Mutating a nanobody against a bacterial putative zinc ribbon domain-containing protein

The nanobody covers a largely helical surface of its target, a bacterial putative zinc ribbon domain-containing protein. Aromatic and aliphatic side chains make up much of this patch, alongside acidic residues and polar loops.

Target sequence: MEEKICQSCGMNMKSAEDFGTNADGTRNEEYCIYCYQNGTFTRDVTMEEMVETNLEYLDHWNKETGNNFTPDEARPMLREFLSILKRWNKE

Starting nanobody: EVQLVESGGGVVQPGRSLRLSCAASGFTISENYMHWVRQAPGKGLEWIGYIGKSGRTYYNPSLKSLVTISRDDSTNTLYLQMNSLRAEDTAIYYCAKAKYPFGPGSGFDFLDYWGKGTLVTVSS

Predicted complex (target, then binder):
């Protein structure tokens, strides 16, 4: 199964209920339900605020991958990650 | 067809260096995030690091001083340079590709394609 990643927060969308909704109620294929509902983003946040939200998952990622990043070490990597997602990419 | 073939493994004495290669076909490595991952005997998978599209690298903090990831775009080949090898570096080393630099909360599931692995044994 091909994995899809929310283009706002970076979460995996593994199940139908993970996907957001368009204005007409159809499934949005690019954003998750937590970020995008009824054709709009659910929260008005900056990319840096989304970096901080992703840091809440850092302990899980470290454990699952054999890493020990501190938040300061992970922040540049998260910035690169989010900056290529459609919500945050200037292009 | 996407293929990744690691090579350069073998038996090496502690304190020595070793360079692993990962020959890629079916895609362009500079358009993807290329990762190295290893698995020591009886252990889980351990992420080593990646090289991104711009050539920027990030490493597992525990390994940062021992490893360097590079690539040669003209030969479509990824490299892992390992220095000052220790017995605990004995493992199967895999290269893998992804569309993204990582996937928080996904473990290793964000890695789309994996090589077969090459064994490095650090032994006196």

Numbering runs sequentially along each chain and follows no antibody scheme. At the start, the binder's CDR3 loop lies against target W61, M77, L78 and F81, CDR1 and CDR2 meet target E80, and the framework touches the target loop around N67. All structures and outcomes here come from computation, and none was measured in an experiment. Each mutant is made from and compared with the parent, the best design so far.

1. What follows from F to P at position 102 with P to F at position 104, both in CDR3? Result: Predicted binding is stronger, and this mutant becomes the parent. Proline 102 keeps target W61 and M77 but gives up L78 and F81. Position 104 leaves target F81 and settles among Y57, L58, W61, A74, M77 and L78. The ring probably fills this hydrophobic site better from its new position, though the comparison does not separate the two mutations.

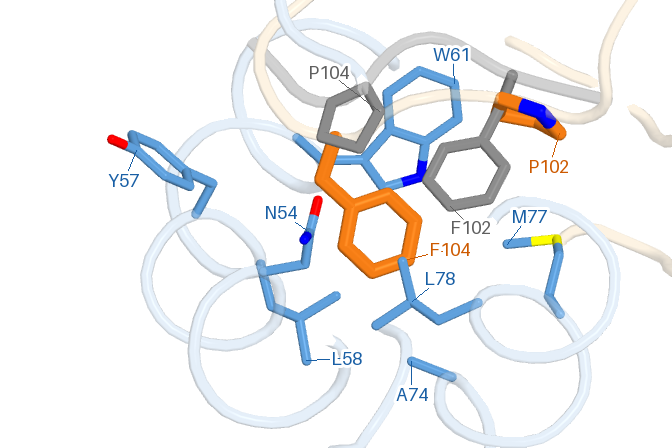
F to P at 102 and P to F at 104 near target Y57, W61 and M77, with old side chains gray, new ones orange and target residues blue. In every panel, a dashed line is a polar contact in that particular model; a bond that most other predictions lack is treated as absent in the text.

2. How does G to S at position 103 in CDR3 fare? Result: It is predicted to improve binding and is carried forward. Glycine only grazes target W61 and F81, whereas serine rests against F81. The small side chain may add contact while steadying the loop.

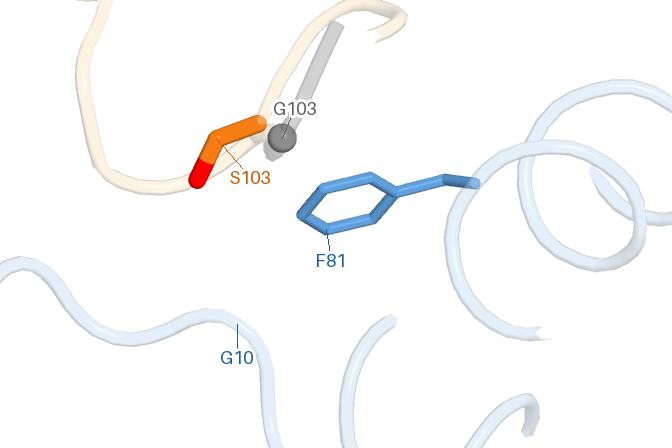
G to S at 103, with target G10 and F81.

3. What about R to H at position 56 in CDR2 with P to Y at position 101 in CDR3? Result: The mutant scores far below the parent. In the parent, arginine hardly reaches target E80, while proline lies against E80 and F81. The mutant cannot be placed reliably on the target, so its contacts are unknown and neither mutation can be singled out.

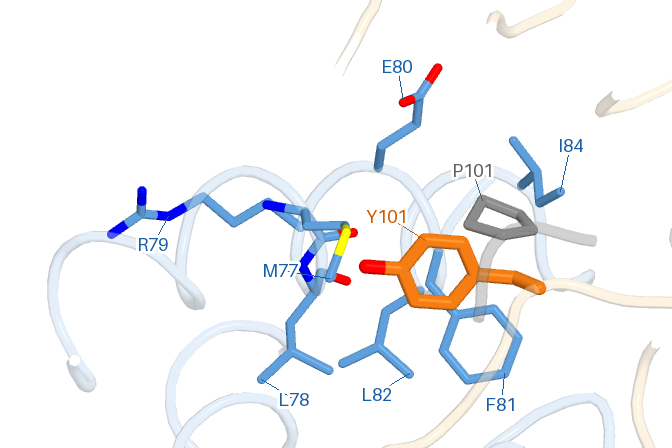
P to Y at 101, overlaid on the parent's pose near target E80, F81 and I84.

4. What does Y to L at position 100 in CDR3 do? Result: It underperforms in silico. Tyrosine contacts target I5, F81, I84 and L85 and hydrogen-bonds to Q7. Leucine retains only I5 and I84. Being shorter and lacking a hydroxyl, it apparently loses more than a new contact between binder P101 and target I84 restores.

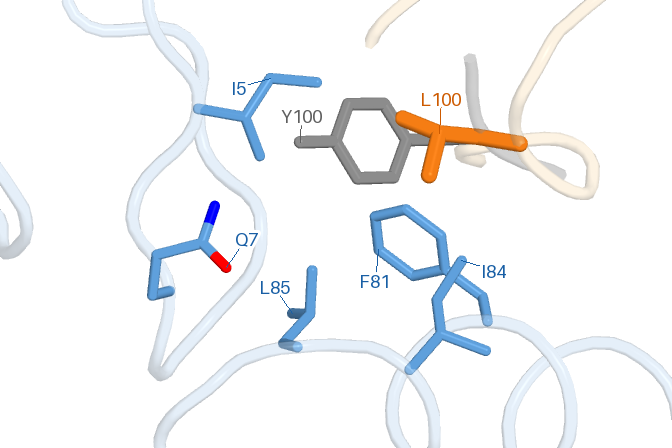
Y to L at 100, with target I5, Q7, F81, I84 and L85.

5. How does CDR3 take P to M at position 101 with F to Y at position 104? Result: Predicted binding is much weaker. No dependable binding arrangement emerges. Losing the proline beside target E80 and F81 could loosen the loop, and a hydroxyl could be unwelcome near target L58 and L78, but both explanations are conjecture.

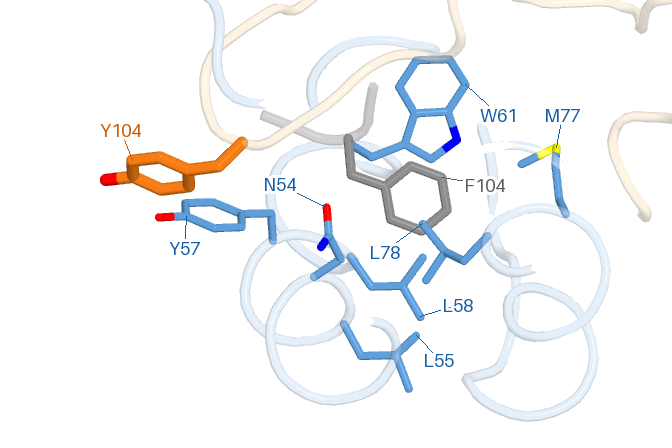
F to Y at 104, overlaid on the parent's pose among target Y57, L58, W61 and L78.

6. What is the effect of P to R at position 102 in CDR3? Result: The predicted effect is strongly negative. Arginine keeps target M77 but loses W61. Binder Y50 and P101 also lose their packing against target E80, and binder S103 leaves target F81. A long, charged side chain seems to disturb this nonpolar region, despite a new salt bridge and backbone hydrogen bond elsewhere.

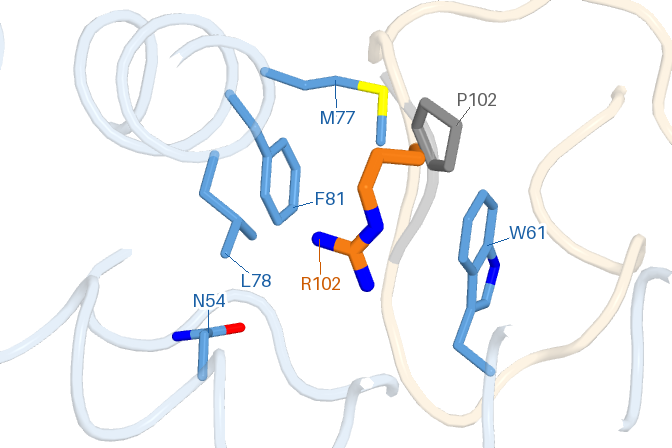
P to R at 102, with target W61, M77 and F81.

7. What happens with F to A at position 108 in CDR3? Result: The mutation is predicted to impair binding severely. Phenylalanine lies against target T65, while alanine makes no lasting contact. Binder F110 also loses target W61, although the backbone of binder G107 gains a hydrogen bond to it. The ring may both cover the target and support neighbouring parts of the loop.

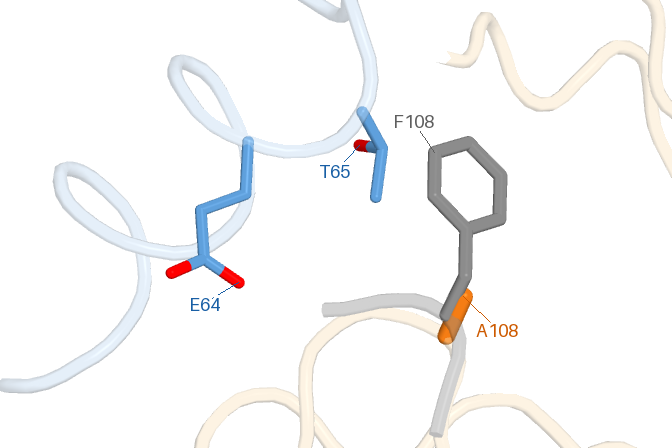
F to A at 108, with target E64 and T65.

8. What comes of Y to V at position 58 in CDR2 with G to F at position 105 in CDR3? Result: Predicted binding is essentially unchanged, and the parent stays. Position 58 trades target P76 and M77, including a hydrogen bond to the P76 backbone, for F69. Position 105, which scarcely touches the target as glycine, now meets G10, M11, N54 and Y57. Binder Y33 and R56 engage target E80, while binder F110 loses target W61. Gains and losses may cancel.

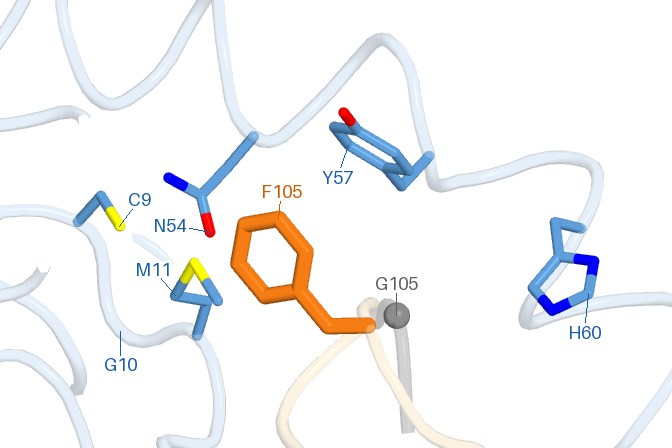
G to F at 105, with target G10, M11, N54 and Y57.

9. How does P to M at position 101 fare alone? Result: It falls far below the parent in silico. Proline sits against target E80 and F81, but with methionine the complex cannot be modelled with confidence. This mutation is therefore enough to produce a loss like that of mutant 5, perhaps because proline's rigid ring holds CDR3 in shape.

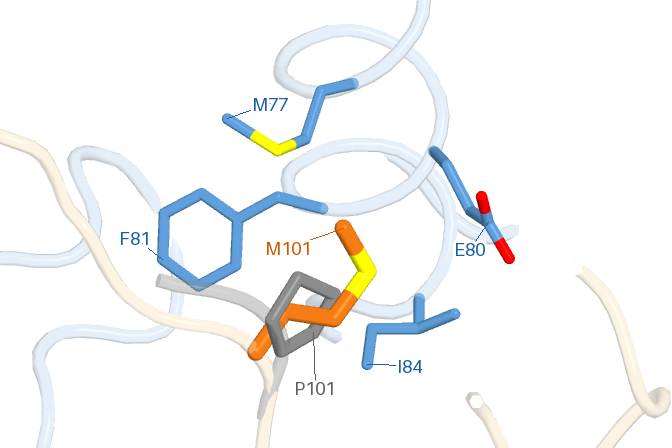
P to M at 101, with target M77, E80, F81 and I84.

10. What about G to I at position 107 in CDR3? Result: Predicted binding is far weaker. Glycine just brushes target W61, E64 and T65, and the mutant has no trustworthy placement. A branched side chain may not fit here, or the loop may need glycine's backbone freedom.

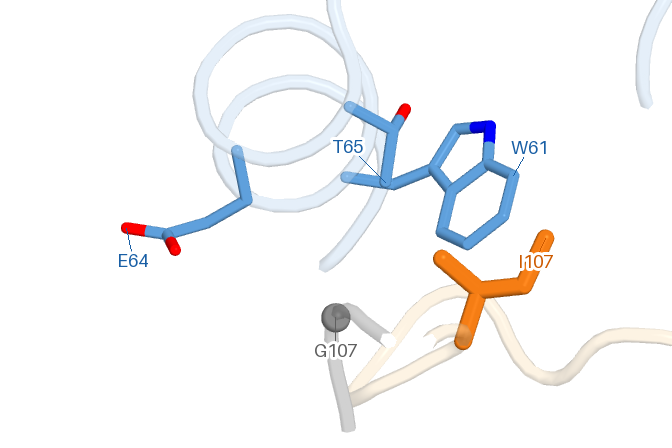
G to I at 107, overlaid on the parent's pose beside target W61, E64 and T65.

11. What do Y to W at position 100 and F to Y at position 104 do together in CDR3? Result: The pair underperforms by a wide margin in silico. Both rings keep their packing partners, but position 100 loses its hydrogen bond to target Q7. That loss, or burial of a hydroxyl at 104, could be responsible. The contacts alone hardly explain so large a drop.

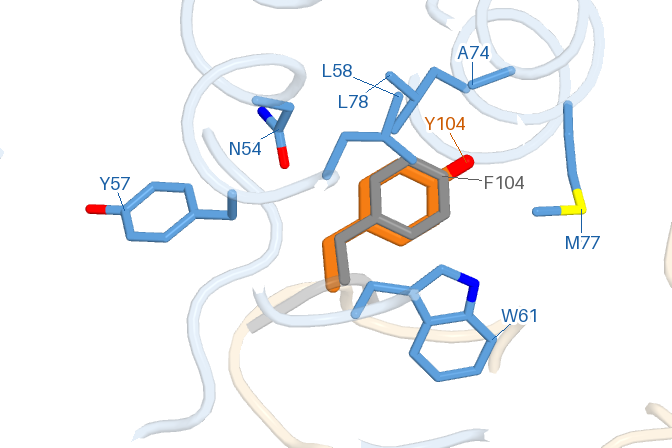
F to Y at 104, with target L58, W61, A74 and L78.

12. What follows from P to M at position 102? Result: The mutant scores below the parent. Methionine keeps target W61 and M77 and adds L78 and F81. Other contacts appear too, but its binder neighbours P101, S103 and F104 lose target E80, F81 and A74, respectively. The added reach seems to come at the expense of the surrounding loop's fit.

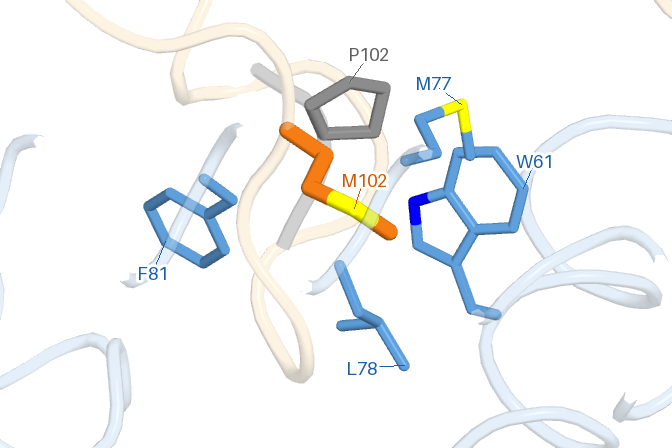
P to M at 102, with target W61, M77, L78 and F81.

13. How does Y to P at position 33 in CDR1 combine with P to L at position 102 in CDR3? Result: The combination is predicted to impair binding greatly. The parent's tyrosine contacts target I84, and its proline contacts W61 and M77. The mutant's position on the target is too uncertain to read contacts from, and either mutation could distort its loop.

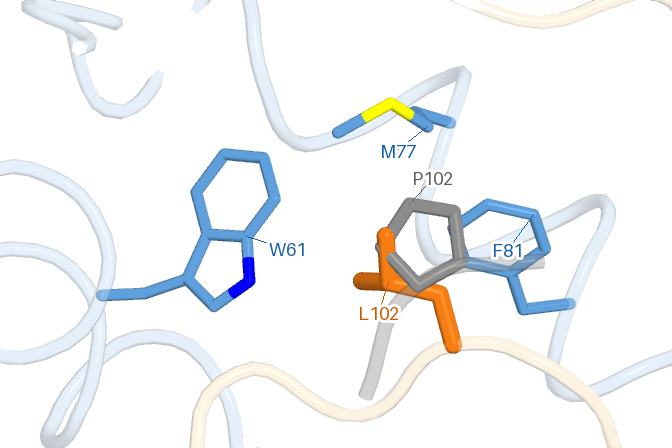
P to L at 102, with target W61, M77 and F81.

14. What happens with Y to I at position 100 and F to L at position 110, both in CDR3? Result: The predicted effect is negative. Isoleucine keeps only target I84, losing I5, F81, L85 and the hydrogen bond to Q7. Leucine gives up phenylalanine's contact with target W61, and contacts shift outside CDR3 as well. Both smaller side chains probably fall short of surfaces the rings reach, though their shares of the loss are unknown.

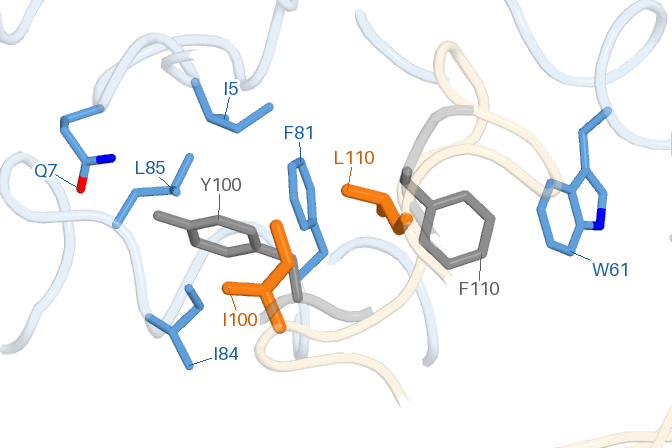
Y to I at 100 and F to L at 110, with target I5, Q7, W61 and I84.

15. What do G to R at position 55 and Y to F at position 58 do in CDR2? Result: The mutant outperforms the parent in silico and replaces it. Position 55 has no stable target contact before or after. Phenylalanine 58 stays against target P76 and M77 without the hydrogen bond to the P76 backbone, and binder K99 gains a salt bridge to target E2. Extra positive charge might suit the target's acidic residues, but the contacts do not show which mutation helps.

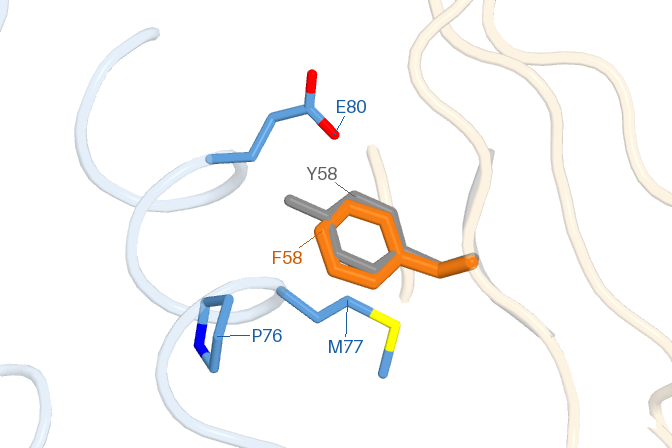
Y to F at 58, with target P76, M77 and E80.

16. What is the effect of P to F at position 102, which restores the starting residue? Result: Predicted binding is much weaker. Phenylalanine adds target L78 and F81 to W61 and M77. Meanwhile binder F104 picks up target M11 and N54, binder E46 loses target G66, and binder W47 loses target M77 and a hydrogen bond to N67. With a ring already at 104, another at 102 may crowd the site and shift the binder.

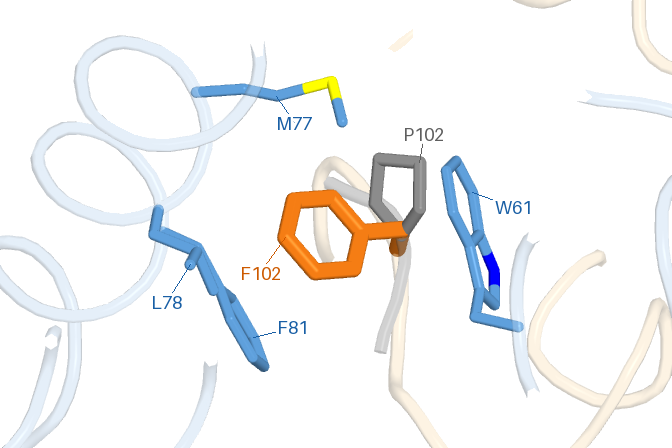
P to F at 102, with target W61, M77, L78 and F81.

The best design overall is mutant 15, which scores far above the start and has a confidently predicted interface. It carries G to R at position 55, Y to F at position 58, F to P at position 102, G to S at position 103 and P to F at position 104.

Final nanobody: EVQLVESGGGVVQPGRSLRLSCAASGFTISENYMHWVRQAPGKGLEWIGYIGKSRRTFYNPSLKSLVTISRDDSTNTLYLQMNSLRAEDTAIYYCAKAKYPPSFGSGFDFLDYWGKGTLVTVSS

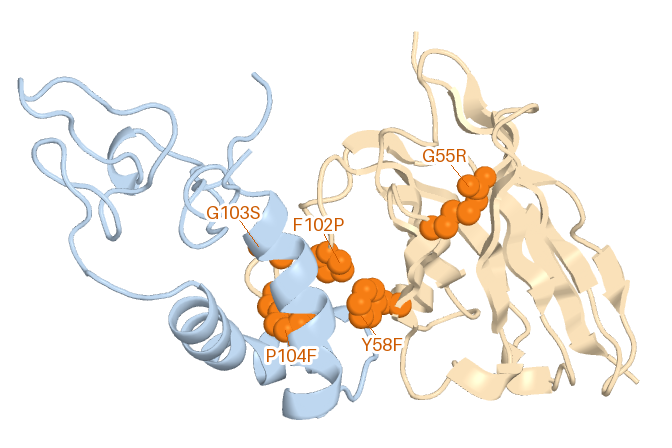
The final complex, with the target pale blue, the binder pale orange and side chains that differ from the start as orange spheres.

The predictions favor a binder whose CDR3 sets a phenylalanine at 104 into the hydrophobic site around target L58, W61 and L78. Leading into it, they favor prolines at 101 and 102 and a serine at 103, which in the final model touches target F81 and hydrogen-bonds to the G10 backbone. Tyrosine suits 100, offering both packing and a hydrogen bond, while glycine is preferred at 107 and a ring at 108. Outside CDR3, binder 58 can cover target P76 and M77 without a hydroxyl. Binder W47, Y50 and N60 to S62 supply further contacts, though none is tested by mutation.

The predictions argue against smaller side chains at 100 or 108, bulk at 107, and replacing either proline, even with a residue that touches more of the target. Tyrosine at 104 also deserves caution, although it appears only alongside other mutations.